Editing a nanobody against a Verrucomicrobiota NMDAR2C subunit

The site asks a binder to cover nonpolar and aromatic side chains that lie among charged groups on helices and polar loops. Burying the former is generally favorable, while stripping water from the latter is costly unless they find a partner. The target is annotated as an N-methyl-D-aspartate receptor NMDAR2C subunit from Verrucomicrobiota, and the sequence may be one domain of it.

Target: MDWYVRLSAAYSETHRYYHNQQHIFECLAEFASARCLARQPGIVDLALWFHDAVYDPRSSDNEERSAELAQRSCADAGLSQDAARTVAQLVMATKTHECTGDLDAAMMVDVDLSILGRDVDRFCEYERQIRQEYAWVPDPIFASKRAEILNRFLSRPRLFTTDWFFRKYELQARQNLELSIQNLTSSLA

Starting nanobody: QVKLQQSGGGLVQPGGSLRLSCAASESIFRLDSMGWYRQAPGNQRELVATILSGGRLYYADSVKGRFTISRDNAKNTVYLQMNNLEPGDTAVYYCNLYRTDGYRIGPEYWGQGTQVTVSS

All structures and outcomes here are computed, and none has been checked by experiment. Numbering runs sequentially along each chain and follows no antibody scheme. Each candidate is made from the parent, the best design so far.

The first candidate pairs L31K and S33N in CDR1, with no predicted effect on binding. K31 keeps the backbone hydrogen bond to target K145 but gives up leucine's packing on target E148, and N33 only grazes the surface, as serine did. The lysine forms no salt bridge with that glutamate. The starting design remains the parent.

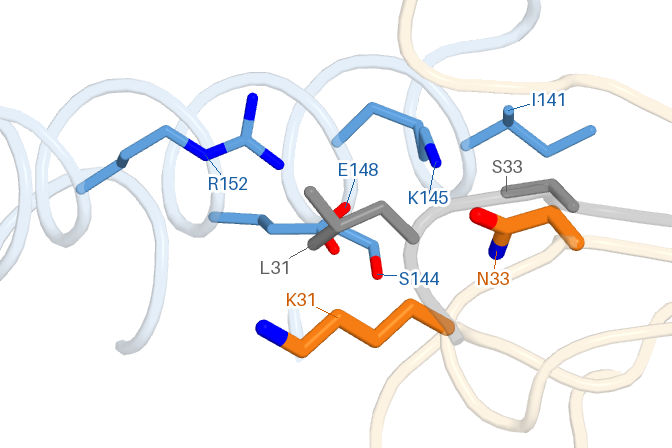
L31K and S33N near target I141, K145 and E148, with old side chains gray, new ones orange and target residues blue. Dashes in these pictures mark polar contacts in a single prediction; the text goes by what most predictions agree on, which may be fewer bonds.

For the I105D variant, the interface is predicted to bind far worse. In the parent, this CDR3 isoleucine rests against target Y134, F142 and K145. With aspartate, the binder cannot be placed reliably, so there are no new contacts to read. A likely cause is the cost of burying a carboxylate against aromatic rings. The edit is dropped.

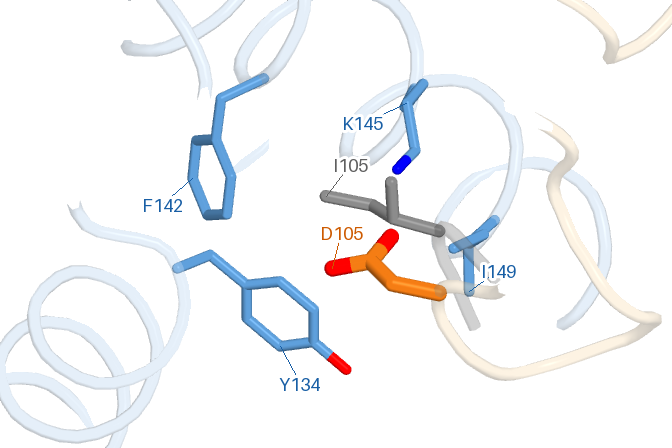
I105D beside target Y134, F142, K145 and I149.

After G54R in CDR2, the binder is expected to hold on about as tightly as the parent. Glycine hardly reaches target E148, whereas arginine lies against it and forms a salt bridge. An exposed ion pair often gains little over contact with water, which may be the case here. The parent stays.

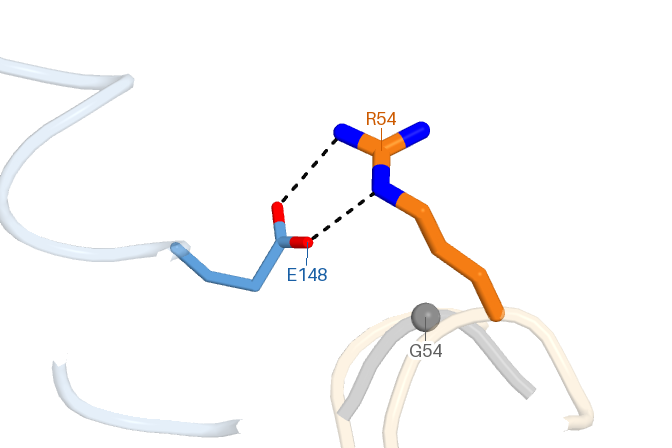
G54R beside target E148.

Once L31H and I105R are made, the predicted grip is far looser. No trustworthy bound arrangement emerges, and both edits are discarded. Their effects cannot be separated, but the I105D result casts suspicion on placing a charge of either sign against target Y134 and F142.

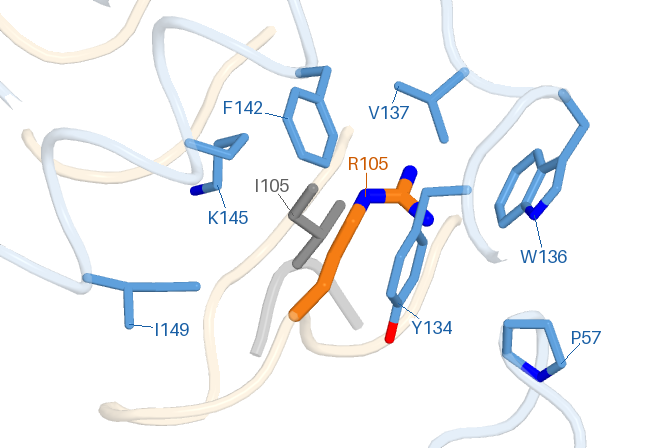
I105R among target Y134, W136, V137, F142 and K145.

Introduced into CDR3, D101V improves predicted binding. Aspartate only skims target S59 and S60, while valine settles against S60. Nearby, binder T100 gains contact with target I149, and binder Y103 with target H97. The benefit could come from the packing or from removing a charge that has no partner. D101V is carried forward.

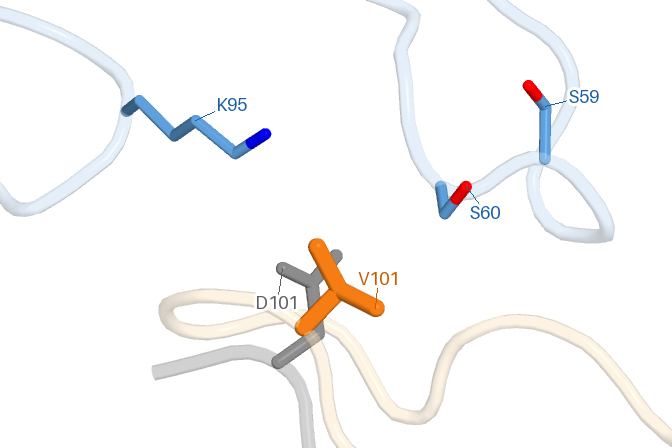
D101V near target S59, S60 and K95.

For the S53T variant, the modelled interface binds no differently. Both side chains at this CDR2 position lie against target S144, K145 and E148, so the added methyl group reaches no new residue. Serine is retained.

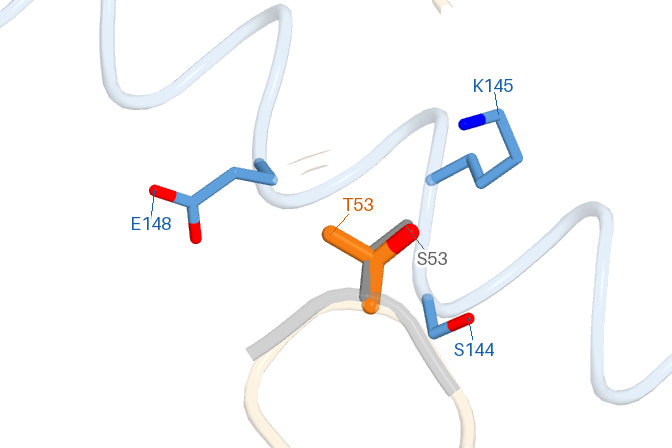
S53T beside target S144, K145 and E148.

After E108D in CDR3, the binder is predicted to hold on more tightly than the parent. Aspartate preserves the salt bridge to target R58 and the contact with target W136, and both it and binder P107 now press against R58. The shorter side chain may let the loop sit closer in this parent. E108D is carried forward.

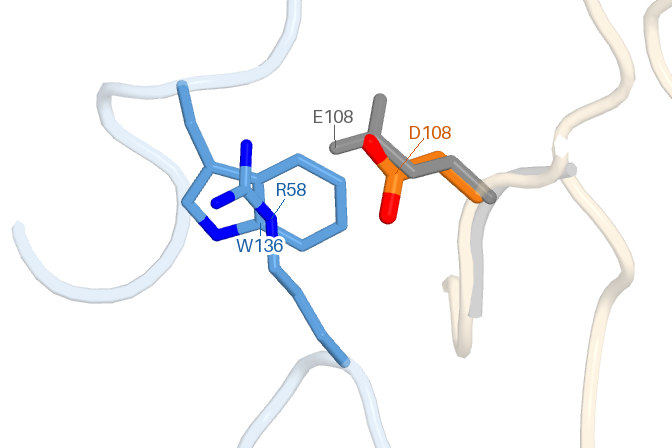
E108D beside target R58 and W136.

With F29S and Y98L made together, the computed grip tightens. CDR1 position 29 has no lasting target contact before or after. In CDR3, L98 keeps tyrosine's contacts with target W136, V137 and K145 but loses I141. Backbone hydrogen bonds appear between binder S53 and target S144 and between binder I105 and target Y134, while binder R56 stops packing against target L188. A smaller residue at 98 may help the loops settle, though neither edit is tested alone. Both join the parent.

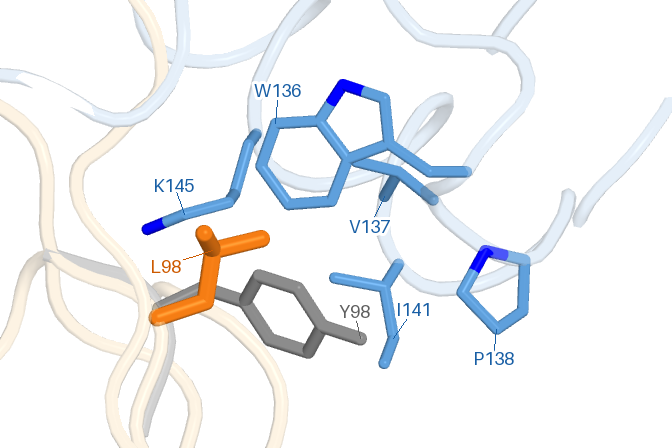
Y98L among target W136, V137, I141 and K145.

In this binder, the CDR2 edit L52I leaves predicted binding about unchanged. Either isomer covers target I141 and S144. Binder R56 regains its packing against target L188 while binder S53 loses contacts with target S144 and K145, perhaps an even trade. Leucine stays.

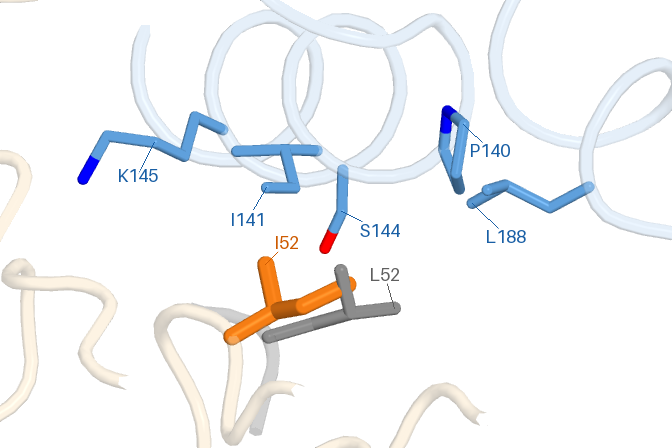
L52I near target P140, I141, S144 and L188.

For the L31V variant, the interface is expected to bind much as before. Valine keeps the backbone hydrogen bond to target K145 and the contact with E148, but no longer reaches target R152. Because that bond uses the main chain, it can plausibly survive many side chain changes. The parent is unchanged.

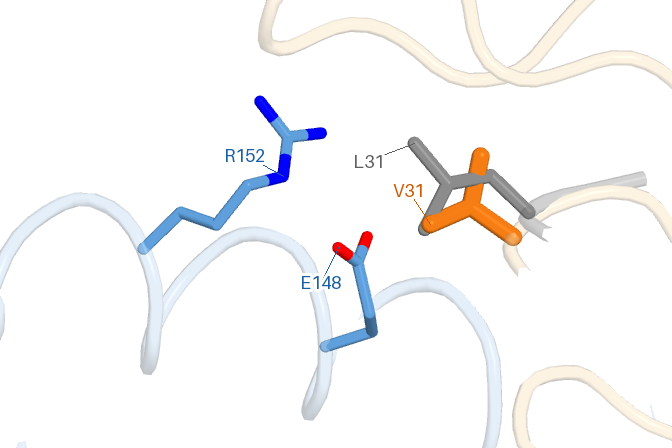
L31V beside target E148 and R152.

After L31D and D108F, the modelled binder holds on more loosely than the parent. D31 keeps the backbone hydrogen bond but brings a negative charge close to target E148. F108 lies on target W136 and V137 and forfeits the salt bridge to R58, while binder L98 loses packing against target V137 and K145. Repulsion, the lost ion pair and the disturbed packing could each contribute. Neither edit is kept.

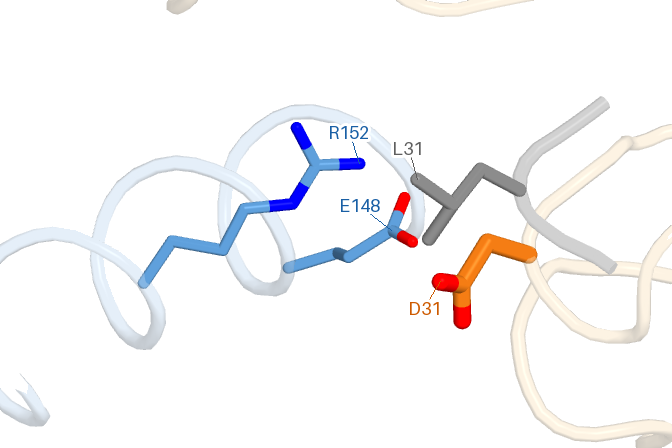
L31D beside target E148 and R152.

Once L98I is made, the predicted grip roughly matches the parent's. Isoleucine exchanges contact with target V137 for I141 and keeps W136 and K145. This nonpolar patch seems to accept either branching pattern. Leucine remains.

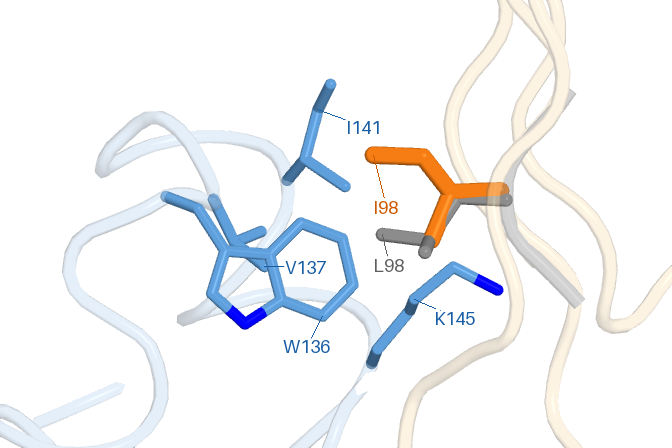
L98I among target W136, V137, I141 and K145.

Introducing D108E, a return to the starting residue, has no appreciable effect on computed binding. Both acids pair with target R58 and touch target W136. The earlier advantage of aspartate may therefore depend on the rest of the binder, which has since acquired F29S and Y98L, but the contacts do not explain the difference. D108 stays.

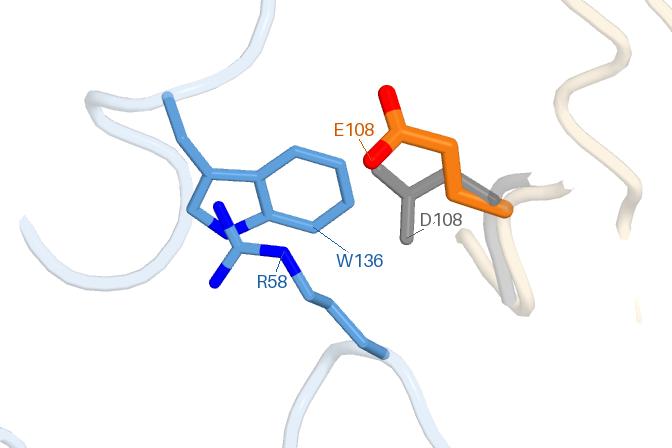
D108E beside target R58 and W136.

For S53T, retried on the present parent, the interface is again predicted to bind no differently. Threonine trades the backbone hydrogen bond with target S144 for a hydrogen bond to target K145, and adds packing against S144 and E148. The changes apparently balance, and serine is kept.

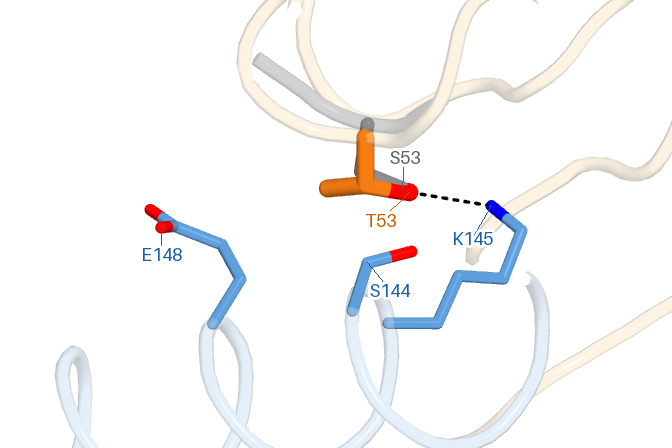
S53T near target S144, K145 and E148.

After I105M, the binder is expected to hold on about as well as the parent. Methionine keeps the backbone hydrogen bond to target Y134 and all of isoleucine's packing partners, and extends to target V137 and R146. Set beside the charged variants, this suggests that nonpolar character matters more here than exact shape. Isoleucine stays.

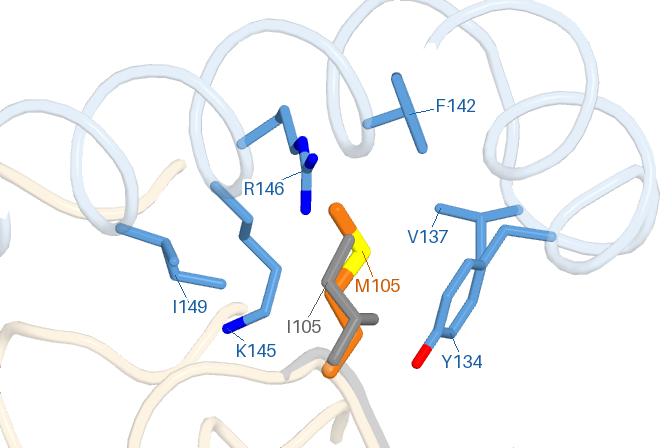
I105M among target Y134, V137, F142, K145 and R146.

With R104K in CDR3, the modelled grip is about the same. Arginine donates hydrogen bonds to the backbone of target P57 and S59, whereas lysine forms a salt bridge with target E63. This polar region appears to offer a cation alternative partners. The edit is not adopted.

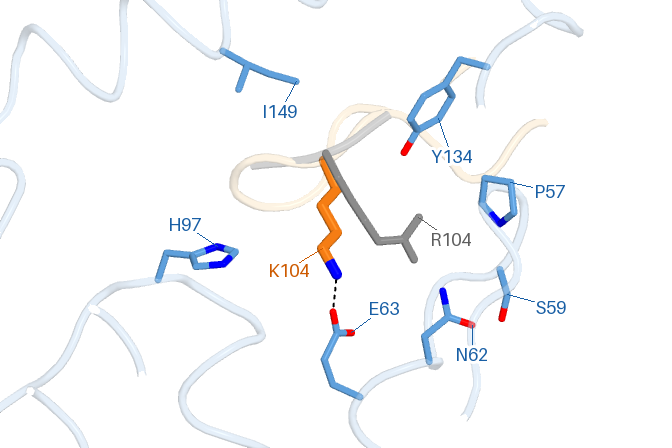
R104K near target P57, S59 and E63.

When introduced into this binder, V101S makes no real difference to predicted binding. Valine by now only brushes target S60 and K95, and serine makes no persistent contact. The earlier gain at this position thus probably owes more to losing aspartate than to valine's packing. Valine is retained.

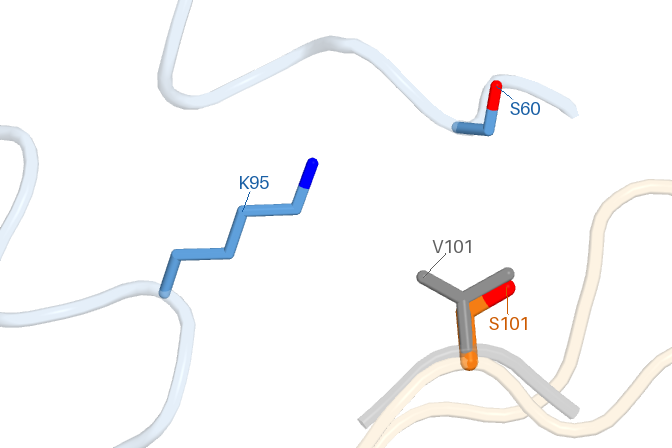
V101S near target S60 and K95.

The best design carries F29S, Y98L, D101V and E108D. It is predicted to bind far better than the start, and its interface is modelled with confidence.

Final design: QVKLQQSGGGLVQPGGSLRLSCAASESISRLDSMGWYRQAPGNQRELVATILSGGRLYYADSVKGRFTISRDNAKNTVYLQMNNLEPGDTAVYYCNLLRTVGYRIGPDYWGQGTQVTVSS

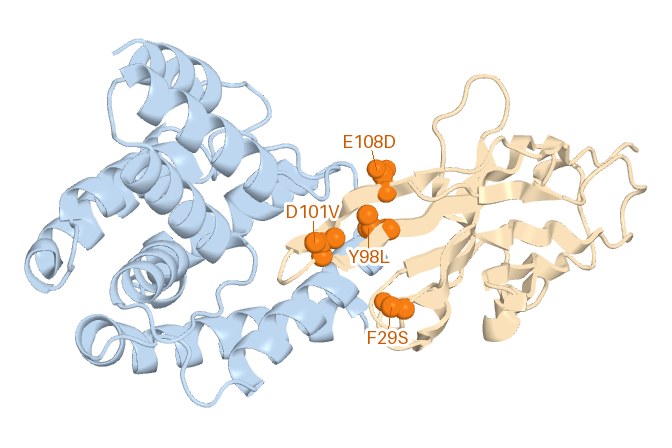
The final complex, with the target pale blue, the binder pale orange and side chains that differ from the start as orange spheres.

The predictions favor an interface built around CDR3. Binder position 105 suits a nonpolar side chain, isoleucine or methionine, against target Y134 and F142, and position 98 takes leucine or isoleucine beside target W136. Around them, the favored designs have an acid at 108 for target R58, arginine or lysine at 104, and an uncharged residue at 101. Binder Y103 covers target I149, R152 and F153, and binder Y37, L47, T50 and Y58 cover target P138, P140 and I141, though no edit tests these positions.

CDR1 and CDR2 appear more permissive. Binder position 31 supplies a backbone hydrogen bond to target K145 with varied side chains, 52 accepts leucine or isoleucine, and 53 serine or threonine, while an added salt bridge from 54 brings no predicted gain. The predictions argue most strongly against charge at 105. They also disfavor aspartate at 101, and an acid at 31 combined with loss of the acid at 108.